# Shaping a minibinder against a Nitrospirota oxidoreductase domain

The surface we want to cover is a largely hydrophobic helix and its neighbouring strand, bordered by polar loops and charged side chains. It belongs to a Gfo/Idh/MocA-like oxidoreductase N-terminal domain-containing protein from a Nitrospirota bacterium.

Here is the target: MADIVKVAIVGCGRTGQPLLKELKKHKYIKVVGVADINEKSPGMQFAKKSRIPATKNFMDLAKKGRNVDMIIDVSGNKKVRDTLKKYYKKTKNTHTIIVHELIVRLIMSMSQRLGKLTKTYHPNIKGI

And here is our starting binder, with 64 residues in three helices: DDEQDKLIGEGFKLAAEVYKSGEDSDEEAFKVAEKLLKSFAEKGYISKKEADSFKEAFKEALKQ

Backbone model:
Amino acid sequence: MADIVKVAIVGCGRTGQPLLKELKKHKYIKVVGVADINEKSPGMQFAKKSRIPATKNFMDLAKKGRNVDMIIDVSGNKKVRDTLKKYYKKTKNTHTIIVHELIVRLIMSMSQRLGKLTKTYHPNIKGI
Amino acid sequence: DDEQDKLIGEGFKLAAEVYKSGEDSDEEAFKVAEKLLKSFAEKGYISKKEADSFKEAFKEALKQ
């Protein structure tokens, strides 16, 4: 049996919504939470409709601790990543990975055999 | 679809193993990418030519 990768997303607006939609398609990935200060952003509304926990406070995701395998910061706010790094160090969490967004794009591009790294989180374009 | 899901799961799992070295800089992200590409090429999931192409695209994306 394949293990489920539990993912949290910080930032669920223009960049985070397409990422959320793509990750939700994959049975070996579980999006366990999303965060955005704007509850009315399209990604937050999509998360609520999809019954994915949604919060205004990204620290609610961090407090899930080792139940999150990967946390992806696409908020564009440098302080979010710095705060997460400090929190995981303080709580001695050596499990949860703060993932660079380009790594996500790479994995998705390779798995879809696109031949190129996509420039966005809009992976609906398959080879012509 | 099960094979695509397996590849995505394998990719995230390997990223988690490599990232546990404690680095989160752009330089470390590139090292993670190199290890992912090498592993997928060795397993035959992508060709060596595809791996080289992804590697160059990743470098270029980091400059932006």

Every structure and effect we discuss comes from a structural model, so take them as plausible predictions that no experiment has checked.

## Glutamine in place of Phe12, methionine in place of Phe40

We begin with two of the binder's aromatic rings. Phe12, in helix 1, sits among the target's Val5, Leu23, Ile29, Met70, Val104 and Ile107. Phe40, in helix 2, rests on target Met110.

Predicted affinity decreases, so we keep the starting design. Methionine preserves its contact, but glutamine only grazes the pocket. A polar amide among greasy side chains is the likelier culprit.

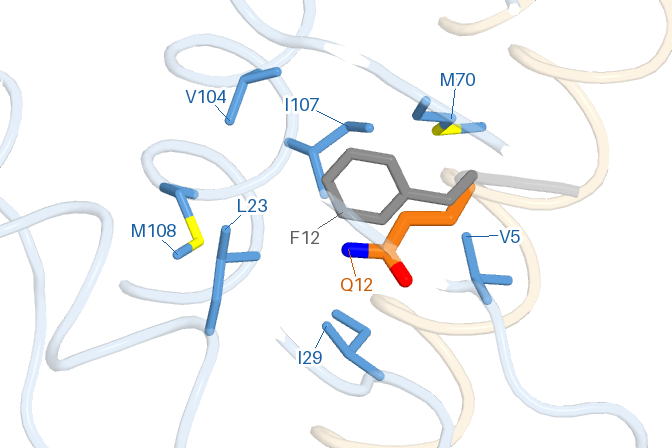
Glutamine (orange) in place of Phe12 (gray), with target residues in blue, including Ile29, Met70 and Ile107. The close-ups each come from a single predicted structure, whose polar contacts are dashed; the text counts only contacts that most of the models share.

## Leucine in place of both Tyr19 and Val32

Tyr19, in the binder's first loop, covers target Ile97, Val99 and Ile103 and hydrogen-bonds to the backbone of His100. Binder Val32, in helix 2, also meets Ile103.

This variant ranks far worse. Leu32 still touches target Ile103, whereas Leu19 reaches only Ile97. Losing tyrosine's reach and hydroxyl probably matters, though the two mutations are not separated.

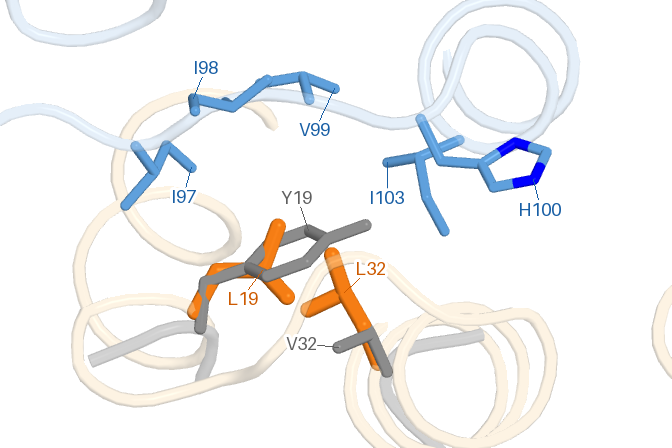
Leucines in place of Tyr19 and Val32, beside target Ile97, Val99, His100 and Ile103.

## Tyrosine in place of Leu62

Near the end of helix 3, Leu62 leans against the target's Leu102.

With tyrosine there, computed binding is essentially unchanged, and we keep leucine. The ring retains that contact and adds target His100, so touching more surface need not bring a benefit.

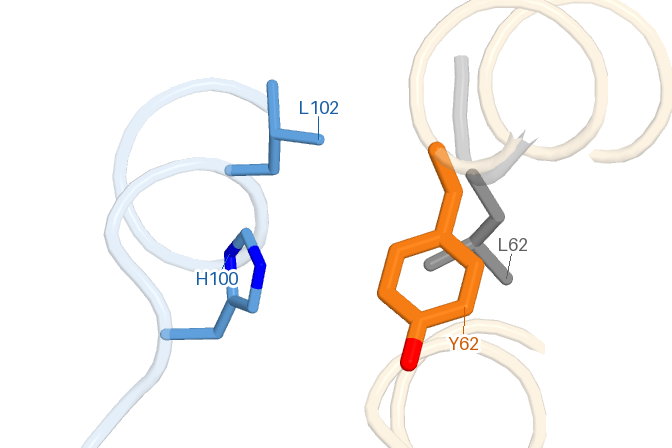
Tyrosine in place of Leu62, with target His100 and Leu102.

## Leucine in place of Ala61, asparagine in place of Leu62

Both of these helix 3 residues touch target Leu102. One now grows, and the other turns polar.

The pair is predicted to diminish binding sharply. The model cannot place this binder reliably, so we have no contacts to explain why.

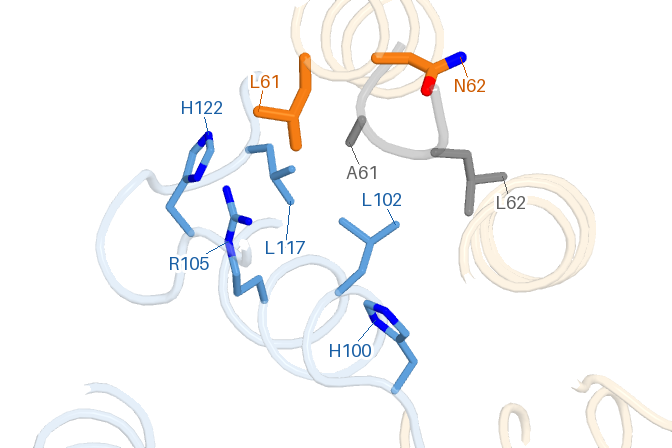
Leucine in place of Ala61 and asparagine in place of Leu62, with target residues including Leu102 and Arg105.

## Methionine in place of Asp2, phenylalanine in place of Tyr45

Asp2, at the start of helix 1, forms a salt bridge with target Lys27. Tyr45, in the second loop, has no lasting partner on the target.

The ranking hardly moves, and the starting design stays. Methionine gives up the salt bridge, while the backbone of Phe45 hydrogen-bonds to target Arg113. These changes may cancel, or both may matter little.

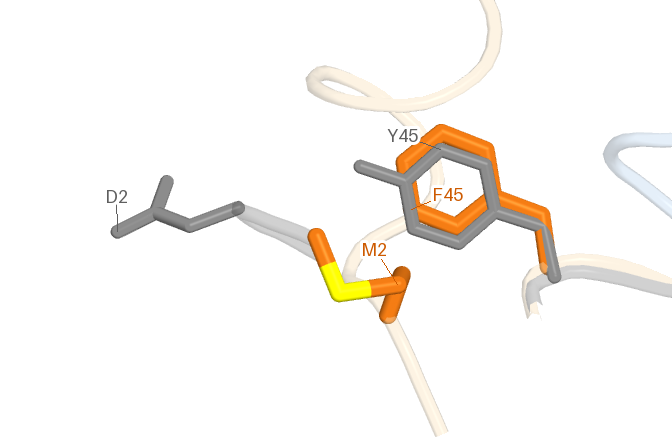
Methionine in place of Asp2 and phenylalanine in place of Tyr45, with the old binder overlaid on the new pose.

## Histidine in place of Ala29, tyrosine in place of Phe54

Ala29, in helix 2, touches target His100. Phe54, in helix 3, lies across the target's Leu106, Ser109 and Met110.

Predicted affinity increases, and this becomes the running best. His29 stays against His100. Tyr54 keeps the old ring's contacts, extends to target Gly115, Lys116 and Leu117, and hydrogen-bonds to the backbones of Ser109 and Gly115. A hydroxyl finding partners at the edge of a hydrophobic patch is an attractive explanation, but histidine may contribute too.

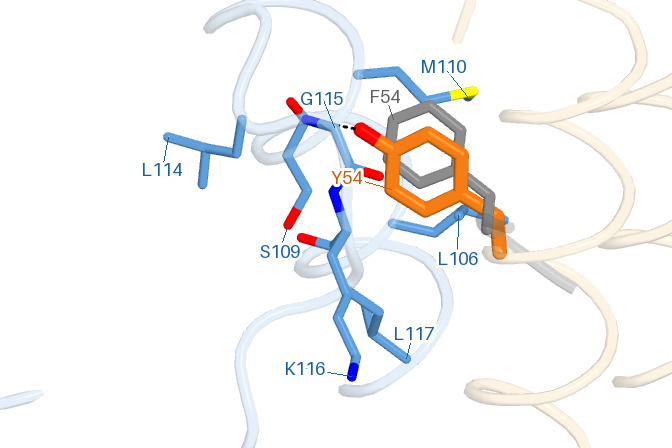
Tyrosine in place of Phe54, with target Leu106, Ser109, Met110 and Leu114 through Leu117.

## Proline in place of Ser21

In the running best, Ser21 of the first loop touches target Thr94 and hydrogen-bonds to the backbones of Asn93 and Thr96.

Proline is predicted to boost binding, and we carry it forward. It nestles against target Thr94 and His95, while binder Gly22 gains a backbone-to-backbone hydrogen bond with Thr96. Proline restricts the chain, which may hold the loop in a suitable shape.

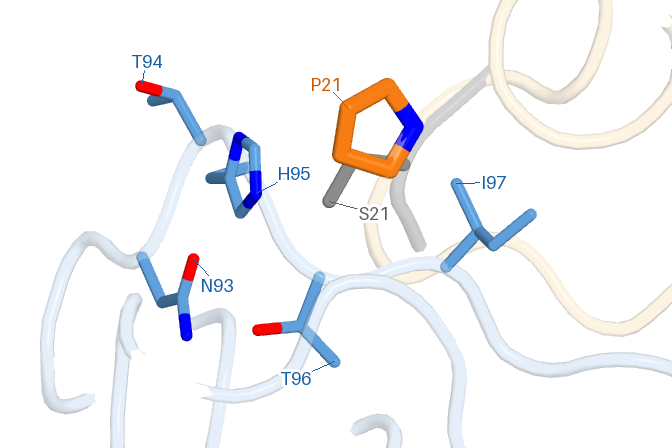
Proline in place of Ser21, beside target Asn93 through Ile97.

## Valine in place of Gln4

Gln4, early in helix 1, now lies against the target's Gln112.

Valine ranks about the same, so glutamine remains. The contact shifts to target Ser111, apparently an even trade.

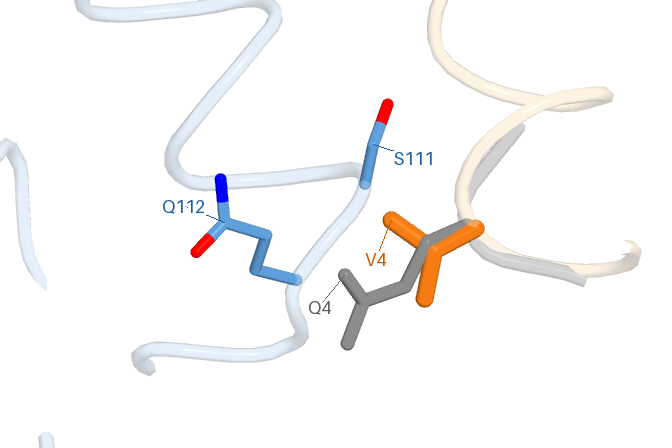
Valine in place of Gln4, with target Ser111 and Gln112.

## Valine in place of Gln4, threonine in place of Asp5

Now the same valine comes with a mutation next door. Gln4 touches target Gln112, and Asp5 rests against target His26 and hydrogen-bonds to it.

Computed binding goes up, and both mutations join the running best. Val4 meets target Ser111 and Gln112. Thr5 hydrogen-bonds to target Glu22, touches Lys25 and His26, and bonds to His26 through its own backbone. Farther away, binder Glu23 gains a salt bridge with target Lys85. Since valine alone makes little difference, threonine probably tips the balance, perhaps because a neutral hydroxyl suits Glu22 better than another negative charge does.

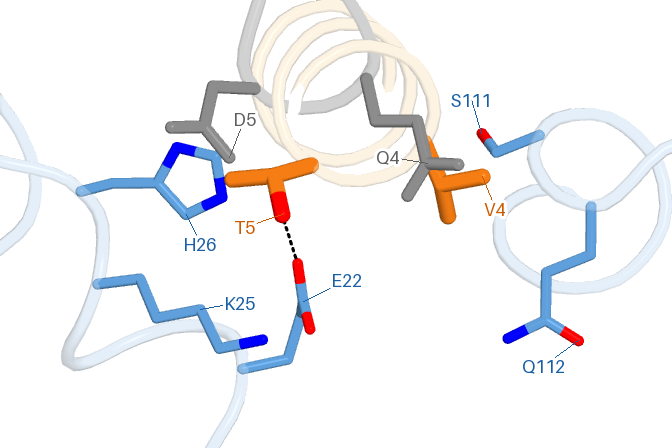
Valine in place of Gln4 and threonine in place of Asp5, with target Glu22, Lys25, His26, Ser111 and Gln112.

## Asparagine in place of Thr5, arginine in place of Tyr45

Thr5 engages target Glu22, Lys25 and His26, and the backbone of Tyr45 now hydrogen-bonds to target Arg113.

Together, these mutations are expected to hurt. Asn5 keeps only a hydrogen bond to His26. Arg45 bonds to the backbone of target Ser111 but brings its positive charge against Arg113. Either the lost contacts or the repulsion could be responsible.

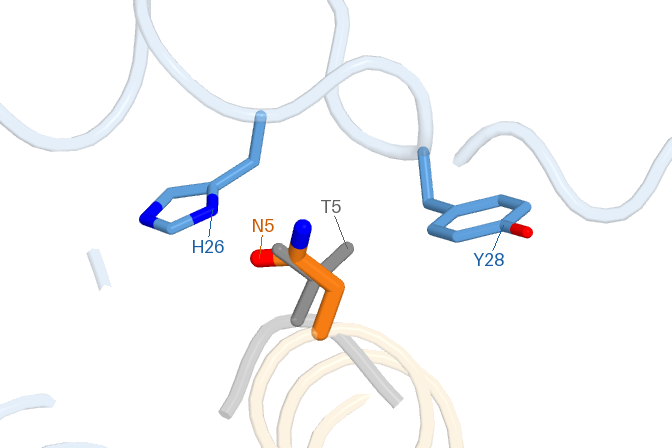
Asparagine in place of Thr5, near target His26 and Tyr28, with the old binder overlaid on the new pose.

## Glutamate in place of Pro21, lysine in place of Glu23

Back in the first loop, Pro21 sits on target Thr94 and His95, and Glu23 pairs with target Lys85.

Predicted affinity decreases steeply. Neither new residue holds a contact, and the backbone bond from binder Gly22 disappears. Plausibly, the loop loses its shape just as an attraction to Lys85 turns into repulsion.

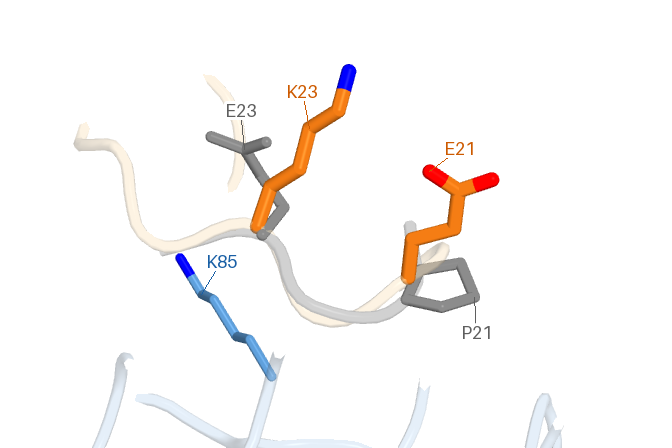
Glutamate in place of Pro21 and lysine in place of Glu23, with target Lys85 and the old binder overlaid on the new pose.

## Tryptophan in place of Tyr19

Recall that Tyr19 covers target Ile97, Val99 and Ile103 and bonds to the His100 backbone. What does a larger ring do?

Computed binding goes down a long way. Tryptophan keeps those hydrophobic partners and adds target Met70, but loses the hydrogen bond. Binder Thr5, Phe12 and Pro21 also shed contacts, suggesting that the bulk disturbs the wider fit.

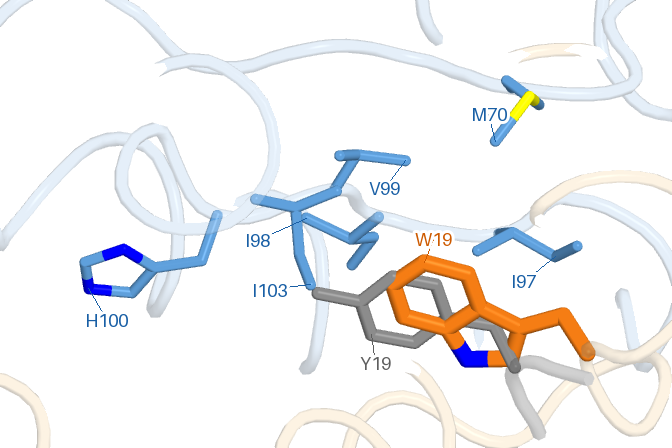
Tryptophan in place of Tyr19, with target Met70, Ile97 through His100, and Ile103.

## Lysine in place of Pro21, glutamate in place of Tyr54

Pro21 touches target Thr94 and His95, while Tyr54 spans the target's hydrophobic helix and the loop after it.

The variant ranks far below the running best. Lys21 retains only His95, and binder Gly22 loses its backbone bond. Glu54 touches target Met110 and forms a salt bridge with Arg113, but gives up tyrosine's other contacts. The new charge pair seems unable to cover the combined losses.

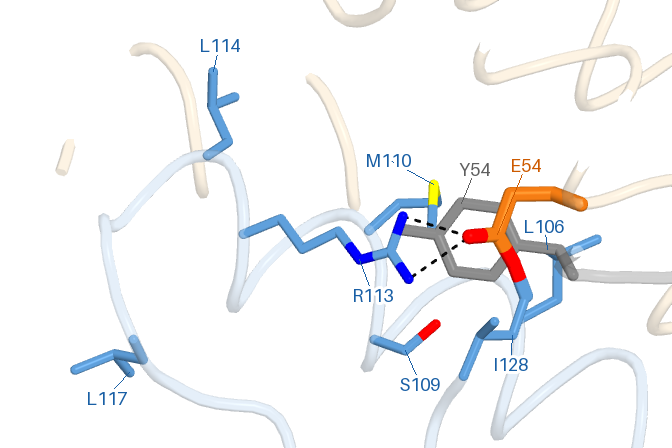
Glutamate in place of Tyr54, with target residues including Leu106, Met110, Arg113 and Leu117.

## Isoleucine in place of Glu23, glutamate in place of Asp24

These acidic loop residues face a mostly basic patch. Glu23 pairs with target Lys85, and Asp24 with target Arg81, although the target's Asp82 is close by.

The change is predicted to diminish binding. Ile23 merely brushes Lys85, and Glu24 bonds to it through its own backbone. Both salt bridges are gone, which suggests that the position of a charge matters as well as its sign.

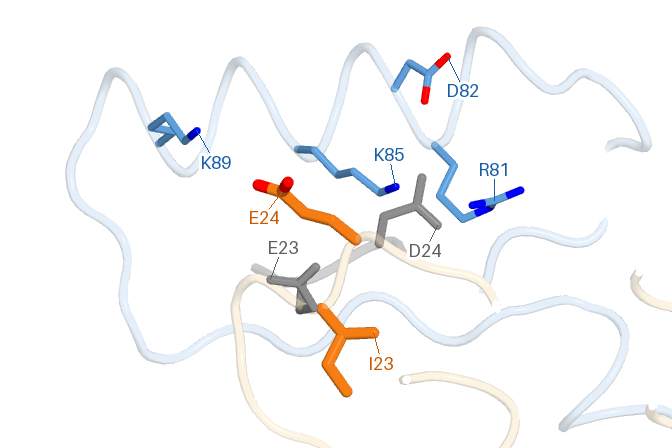
Isoleucine in place of Glu23 and glutamate in place of Asp24, with target Arg81, Asp82, Lys85 and Lys89.

## Tryptophan in place of Tyr19, aspartate in place of Ala61

Tryptophan again displaces the tyrosine that bonds to target His100, this time with a mutation at Ala61, which touches target Leu102.

Predicted affinity is about level with the running best, and neither mutation is kept. Trp19 makes the same contacts as before, while Asp61 retains Leu102 and adds a salt bridge to target Arg105. Because tryptophan alone ranks far worse, aspartate appears to compensate, possibly through that bridge. We have not seen it alongside Tyr19.

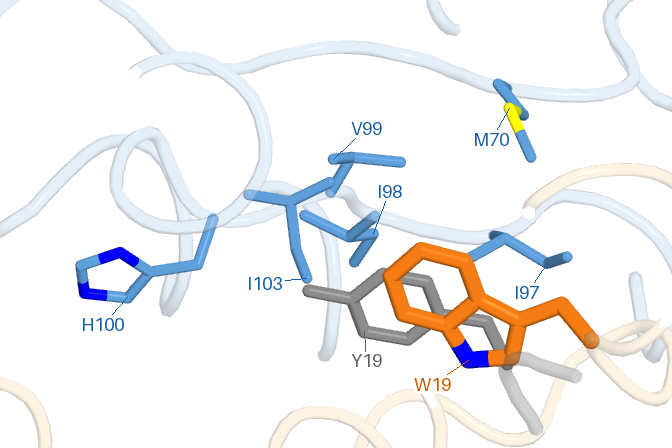
Tryptophan in place of Tyr19, among target residues including Met70, Ile97, Val99 and Ile103.

## Valine in place of Phe12, isoleucine in place of Tyr19

Phe12 now sits among target Leu19, Leu23, Ile72, Val104, Ile107 and Met108, and Tyr19 still reaches from target Ile97 to Ile103.

With both rings replaced, the design ranks worse. Val12 touches only target Ile29 and Met70. Ile19 keeps Ile97 and Val99 but loses Ile103 and the hydrogen bond. These side chains are hydrophobic, but probably too small for the spaces they inherit.

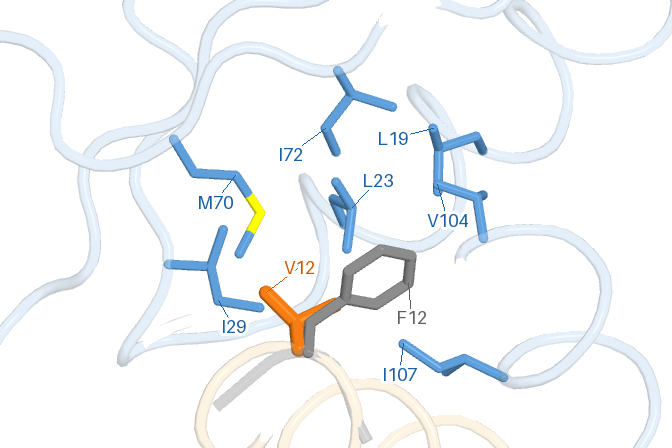
Valine in place of Phe12, with target residues including Leu19, Leu23, Ile29, Met70 and Ile107.

## What this target wants from a binder

The best design overall ranks far better than the start. It carries Val4, Thr5, Pro21, His29 and Tyr54.

Here is its sequence: DDEVTKLIGEGFKLAAEVYKPGEDSDEEHFKVAEKLLKSFAEKGYISKKEADSYKEAFKEALKQ

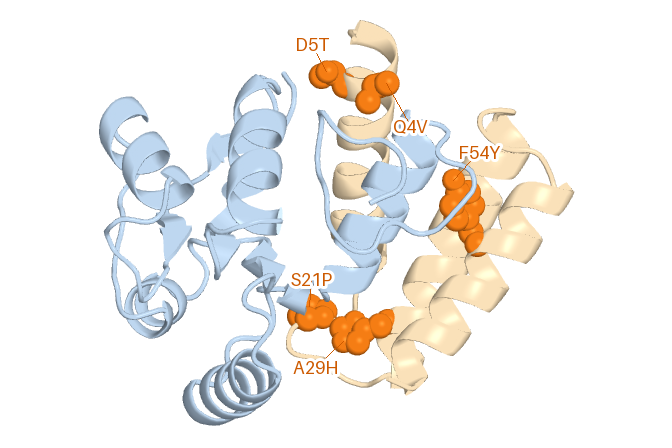
The final complex, with the target pale blue, the binder pale orange and the side chains that differ from the start as orange spheres.

The predictions favor a hydrophobic binder face with three aromatic anchors. Phe12 fills a greasy pocket, while Tyr19 and Tyr54 combine ring packing with hydrogen bonds to the target's backbone. Around them, binder Val32, Leu36, Leu37, Phe40 and Phe58 cover the target's hydrophobic helix.

At the rim, they favor threonine at binder position 5, proline at 21, and acidic Glu23 and Asp24 facing target Lys85 and Arg81. Binder positions 2 and 4 look tolerant, and 62 accepts tyrosine.

They argue against shrinking the anchors, putting strongly polar side chains there, or introducing tryptophan alone at 19. They also disfavor, with less certain blame because the mutations come in pairs, removing the loop's proline or salt bridges, placing positive charge beside target Arg113, and combining leucine at 61 with asparagine at 62.